A binder for this site on a SPOR domain-containing protein from Vibrio had to cover a largely nonpolar patch between a sheet and a helix, while accommodating the acidic side chains and exposed backbone groups around it. All structures and binding outcomes described here were predicted by computation, and none was measured.

Target sequence: MTKYWFGFRQLPDGGTIACGPYSSADEANKERNIAKAIDADVSQWLVADTYEEAEQRAAFFLENKPLPEKQG

Starting minibinder, 76 residues: SPFREEDIERLRRALEEFVRARGWYFKLQRKGDEVIVIALVRDPESGFGTPKQVSIKRPEELTPEAVISRIERMLQ

Modelled complex:
Amino acid sequence: MTKYWFGFRQLPDGGTIACGPYSSADEANKERNIAKAIDADVSQWLVADTYEEAEQRAAFFLENKPLPEKQG
Amino acid sequence: SPFREEDIERLRRALEEFVRARGWYFKLQRKGDEVIVIALVRDPESGFGTPKQVSIKRPEELTPEAVISRIERMLQ
């Protein structure tokens, strides 16, 4: 049930992309290490239920954007 | 290195066009006797990213068509 992701952002003005979902933090880290070879910023792994949430959480870390309130 | 510089540059230009059309990213590296292509591919509907890595060890595999075909096969 838990979905793991990492963020990817190509500087200087690229938007944040969420990569995933993965079934464990270890899997997310392995994939993150592949992505690091591309000239871009990557986040540490994170947990989210959906791509939208993962993207927003990743953007918080990579772009310092605020996290959204829960949507009903 | 078994790879010609002109062939590597031809591949680079083709990949730049290919990834730009799809919102993907890539890096091309030379590592010993290999050329490595690392790509961040994106799902067109959801937008989520997936890194993929292709190692090219033979000059006949360095063509844009061969490399793009390998990347697309990894996406299923």

The binder met the target with three strands. On the first, Tyr25 and Lys27 reached the target's sheet and the end of its helix, respectively. The second contributed Ile38, Leu40 and Arg42, and the third contributed Gly47, Phe48, Gly49 and Pro51. Each step edited the best design so far and was compared with it.

Step 1 made the edit S46F in a binder loop, where the serine only grazed target Tyr51. The variant ranked far worse, and it could not be placed reliably on the target. The loop may have lacked room for a large aromatic ring, although no contacts were available to confirm this.

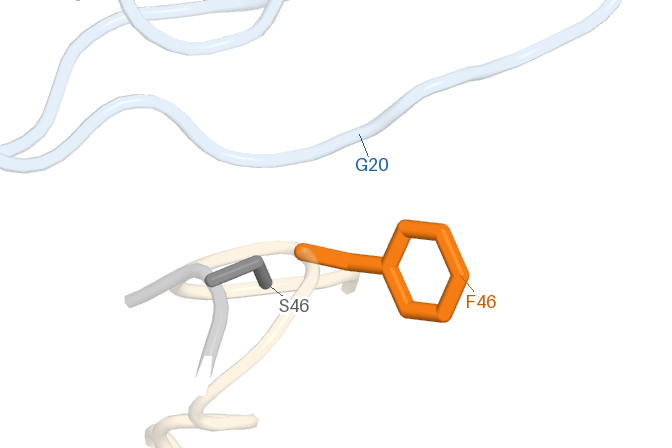
The S46F edit near target Gly20, with the old side chain in gray, the new one in orange and the target in blue. These views use one predicted model apiece and draw its polar contacts as dashes; the text follows the consensus of the predictions, so the two can differ.

Step 2 combined Y25R and K27R on the first strand. Binder Tyr25 had rested against target Phe8, Gln10 and Ile17, while Lys27 lay along target Ala37, Ile38 and Asp39, forming a salt bridge with the aspartate. The pair was predicted to destabilize the complex greatly, and no dependable binding geometry emerged. Placing a charge beside nonpolar residues was a plausible cause, but the two edits were not separated.

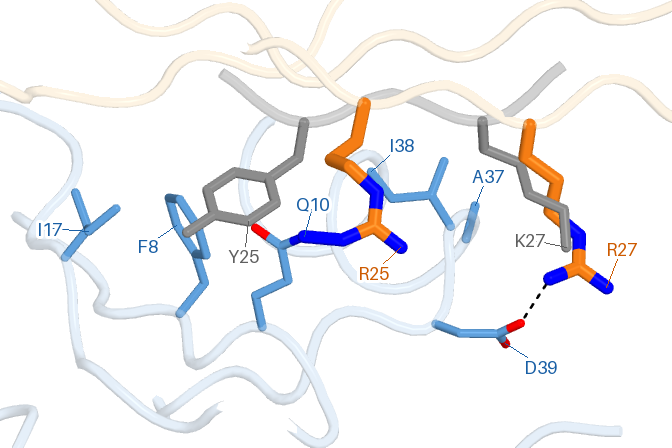
Y25R and K27R with target Phe8, Gln10, Ile17, Ala37, Ile38 and Asp39.

Step 3 altered the second strand with L40Q and R42F. Binder Leu40 had nestled among target Phe8, Ile17 and Cys19, and Arg42 also touched Ile17. This design ranked far below the start, and its position on the target was uncertain. A polar amide probably suited the leucine's hydrophobic surroundings poorly, though exchanging a flexible arginine for a rigid ring could also have contributed.

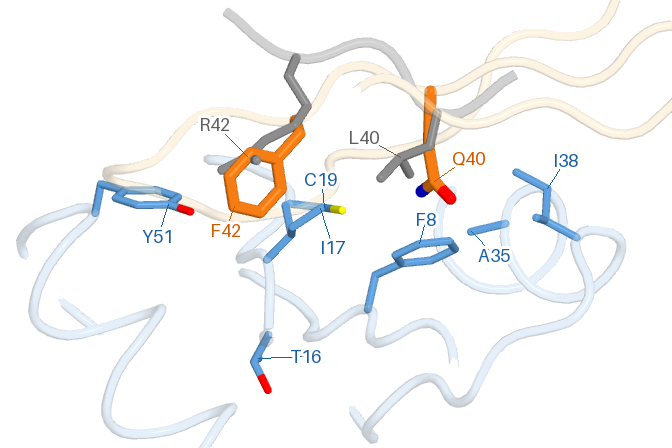
L40Q and R42F among target residues including Phe8, Ile17, Cys19 and Tyr51.

Step 4 paired Y25R with P51A, replacing both the tyrosine beside target Phe8 and the third-strand proline that fitted against target Phe6, Glu31, Ile34 and Ala35. A large destabilization was predicted, with no trustworthy arrangement of the two chains. Both edits removed a ring from the interface, so lost packing at either position could have been responsible.

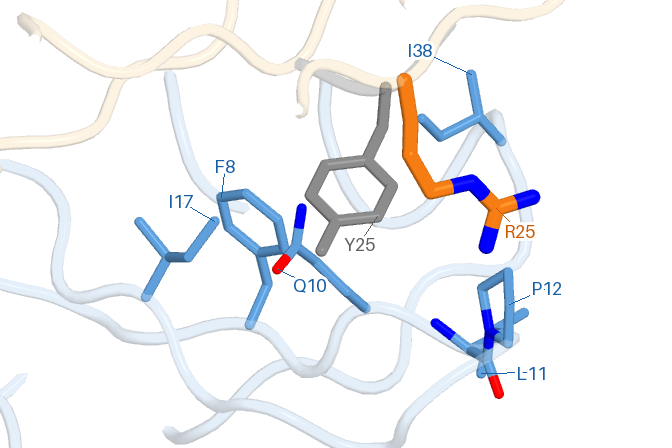
Y25R with target Phe8, Gln10, Leu11, Pro12, Ile17 and Ile38.

Step 5 introduced K27Y alone, at the binder lysine that paired with target Asp39. It ranked far worse, leaving the binding mode unresolved. Tyrosine cannot form a salt bridge, so the loss of charge pairing was a likely reason, perhaps compounded by the bulk of the ring.

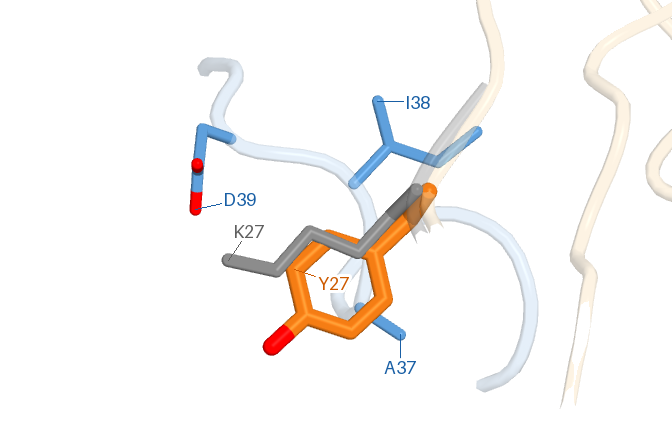
K27Y with target Ala37, Ile38 and Asp39.

Step 6 made the edit K52L on the third strand, where the lysine had no lasting contact with the target. The edit was predicted to stabilize the complex and was carried forward. Leu52 only brushed target Ile34, and binder Lys27 lost its contact with target Ala37, so the contacts did little to explain the gain. Leucine may have supported the strand better than lysine next to the closely packed Pro51.

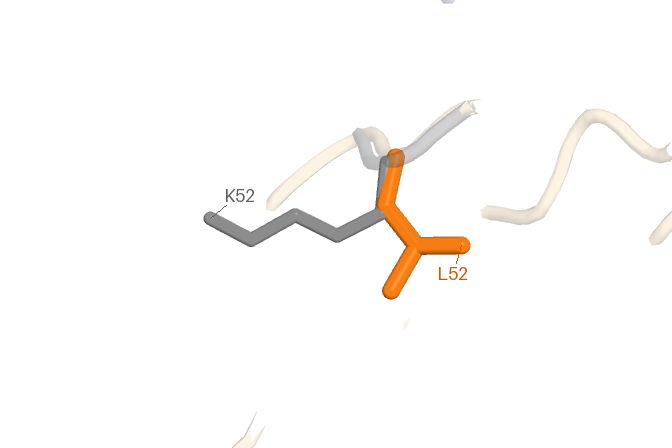
K52L, with no target residue close enough to be drawn.

Step 7 added I38T and S46T. Binder Ile38, on the second strand, had leaned on target Ile34, Ala37 and Ile38, while Ser46 made glancing contact with target Tyr51. The result ranked better and became the best design so far, with both edits kept alongside K52L. Each threonine touched the same residues as its predecessor, leaving the improvement unexplained by contacts and attributable to neither edit alone. Threonine shares isoleucine's strand-favoring branched shape, which may be why the packing at position 38 survived.

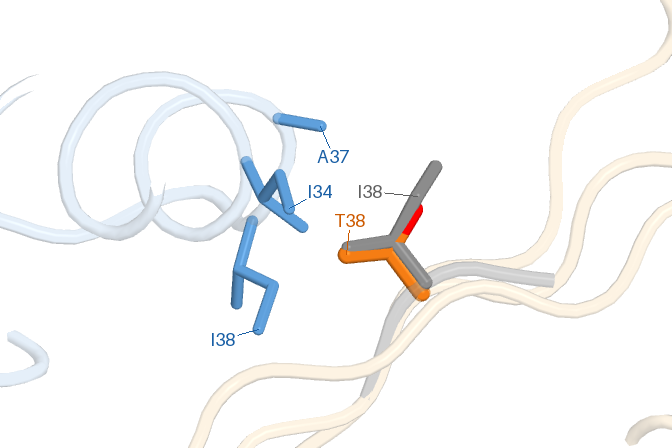
Binder edit I38T with target Ile34, Ala37 and Ile38.

Step 8 tested P51K, at the proline seated against target Phe6, Glu31, Ile34 and Ala35. The variant ranked worse. Lys51 formed a salt bridge with Glu31 and still touched Ile34, but it left Phe6 and Ala35, and the binder shifted. Binder Tyr25 traded its packing against target Gln10 and Ile17 for contact with Leu11 and a hydrogen bond to the Arg9 backbone. The new charge pair apparently did not repay the loss of the proline's compact fit.

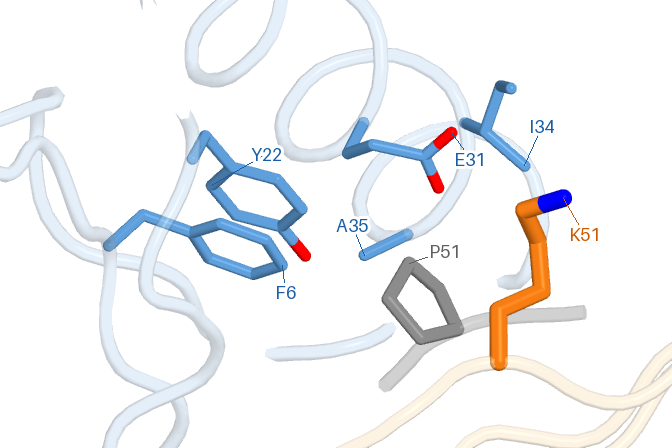
P51K with target Phe6, Tyr22, Glu31, Ile34 and Ala35.

Step 9 made the edit F48A on the third strand. In the best design so far, this phenylalanine lay against target Trp5, Pro21 and Tyr51. The ranking was essentially unchanged, and the edit was not kept. Ala48 touched only Tyr51, and the hydrogen bonds from binder Arg42 and Gly47 to that tyrosine disappeared, while Lys27 regained target Ala37. The ring and those bonds therefore seemed to add little to predicted stability.

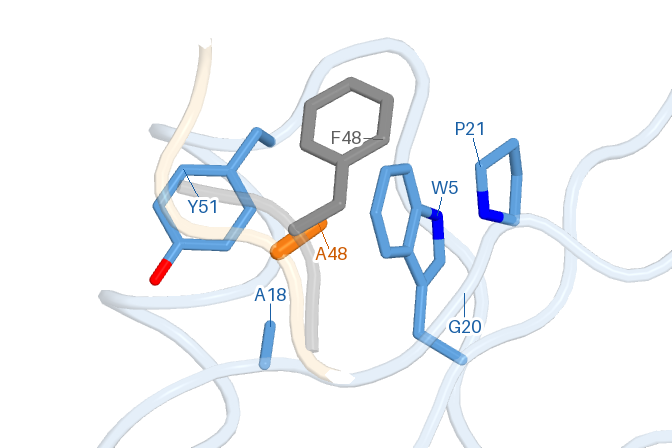
F48A with target Trp5, Ala18, Gly20, Pro21 and Tyr51.

Step 10 combined F48K with G49N, changing the same phenylalanine and the adjacent glycine, whose backbone was hydrogen-bonded to the backbone of target Ala18 and Gly20. Together they were predicted to destabilize the complex severely, and no convincing docked structure was obtained. An asparagine side chain may have crowded the closely paired backbones, although a contribution from the lysine could not be excluded.

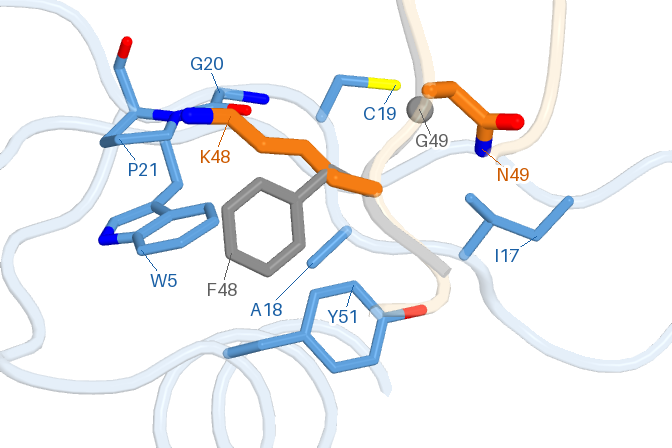
F48K and G49N among target residues including Trp5, Ala18, Gly20, Pro21 and Tyr51.

Step 11 introduced R42K and G47L. Binder Arg42 had lain against target Ile17 and hydrogen-bonded to target Tyr51, which also bonded to the backbone of binder Gly47. This design ranked far worse. Lys42 made no persistent contact, and Leu47 merely skimmed Tyr51. Because both hydrogen bonds had been lost without penalty in step 9, the likelier causes were the lost packing against Ile17 or strain from adding a side chain at the glycine.

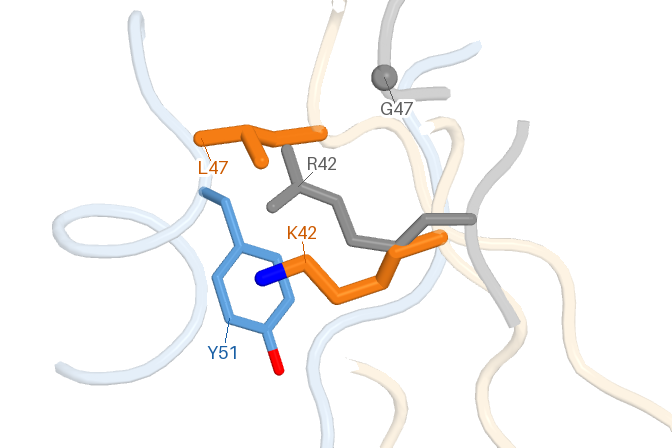
R42K and G47L with target Tyr51.

Step 12 placed leucines at two positions through Y25L and P51L. The tyrosine had covered target Phe8, Gln10 and Ile17, and the proline had spanned target Phe6 and the helix. The prediction was a less stable complex. Leu25 met target Phe8, Leu11 and Ala40, while Leu51 retained only Ile34 and Ala35. Binder Leu40 gained contact with target Ala35 and Ile38, but binder Thr38 lost Ile34 and Ala37. This rearrangement suggested that shape mattered as well as hydrophobicity at one or both positions.

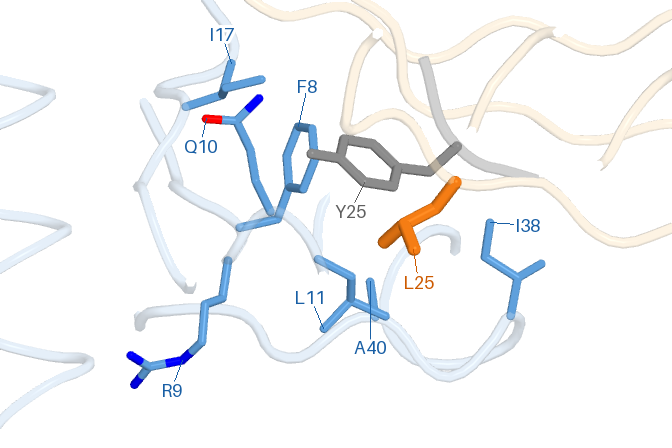
Y25L among target residues including Phe8, Gln10, Leu11, Ile17 and Ala40.

Step 13 reversed a charge on the binder's first helix with E5R, at a glutamate that had no regular contact with the target. The variant ranked about the same and was not adopted. Arg5 did not engage the target either, which probably explained the indifference.

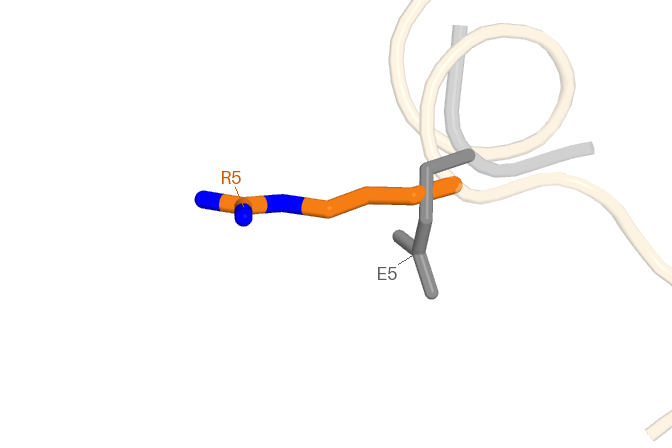
E5R, with no target residue near enough to be shown.

Step 14 brought together Y25R and F48K, replacing the binder rings that lay against target Phe8, Gln10 and Ile17 and against target Trp5, Pro21 and Tyr51, respectively. It ranked below the best design so far. Arg25 stayed on Phe8 and Gln10 and hydrogen-bonded to the glutamine, but did not touch Ile17. Lys48 kept only Tyr51, and hydrogen bonds were lost from binder Arg42 to Tyr51 and from binder Gly49 to target Gly20. Since position 48 had tolerated alanine and every design carrying Y25R had ranked lower, the arginine was a reasonable suspect, though it was never tested alone.

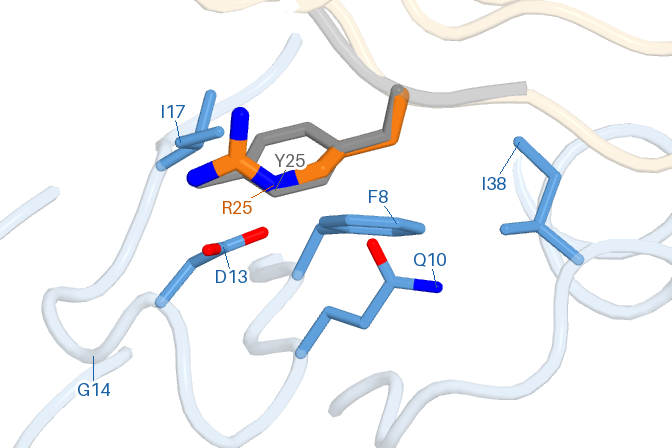
Y25R with target Phe8, Gln10, Asp13, Gly14, Ile17 and Ile38.

Step 15 made the single edit G49P, at the glycine paired with the backbone of target Ala18 and Gly20. It was predicted to destabilize the complex. Pro49 kept the bond to Gly20 and touched target Ile17, but lost the bond to Ala18, as expected for a residue without an amide hydrogen. Binder Tyr25 and Arg42 both lost contact with Ile17. New contacts from binder Thr46 to target Pro21 and from binder Thr50 to target Tyr22 seemingly could not offset these losses.

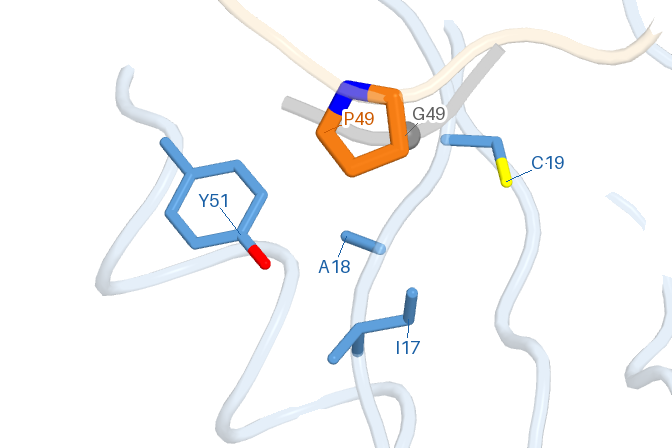
G49P with target Ile17, Ala18, Cys19 and Tyr51.

Step 16 introduced R20K on the binder's first helix, where the arginine made no sustained contact with the target. Predicted stability stayed about level, and the edit was not retained. Lys20 likewise stayed clear of the target, so an exchange that preserved the charge presumably had little to disturb.

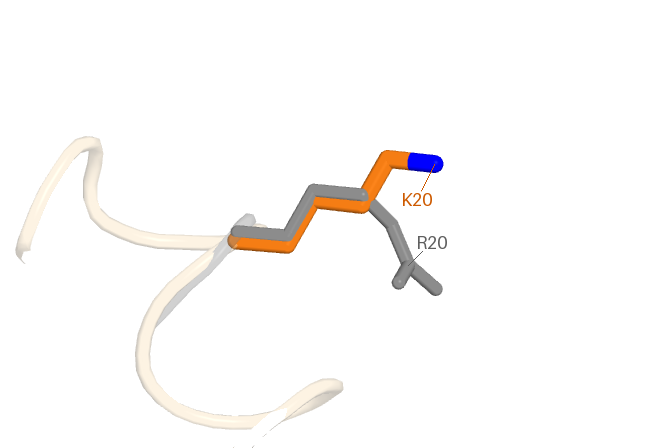
R20K, with no target residue close enough to appear.

The best design overall came from step 7 and carried I38T, S46T and K52L. It ranked far better than the starting design, and its interface was predicted with confidence.

Final sequence: SPFREEDIERLRRALEEFVRARGWYFKLQRKGDEVIVTALVRDPETGFGTPLQVSIKRPEELTPEAVISRIERMLQ

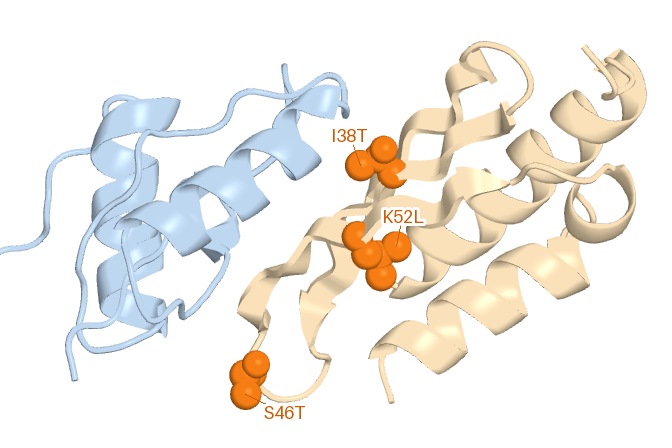
The whole final complex, with the target in pale blue, the binder in pale orange and the side chains that differ from the start as orange spheres.

The predictions favored a binder that covered target Phe8 and Ile17 with an aromatic Tyr25 and an aliphatic Leu40, flanked by the long side chain of Arg42, although the evidence for these three came from paired edits. Single edits supported a positively charged Lys27 opposite target Asp39, a compact Pro51 between target Phe6 and the helix, and a Gly49 free to pair with the backbone of target Ala18 and Gly20. Around this core, the preferred binder had leucine at position 52 and threonines at 38 and 46, and it kept glycine at 47, whereas the ring of Phe48 appeared dispensable.

The predictions disfavored aromatic rings at binder positions 27 and 46, designs that replaced the third-strand glycines, and those that put charged or polar side chains at positions 25, 40 or 51. Preserving close nonpolar packing and backbone pairing ranked better than exchanging them for a new salt bridge or hydrogen bond.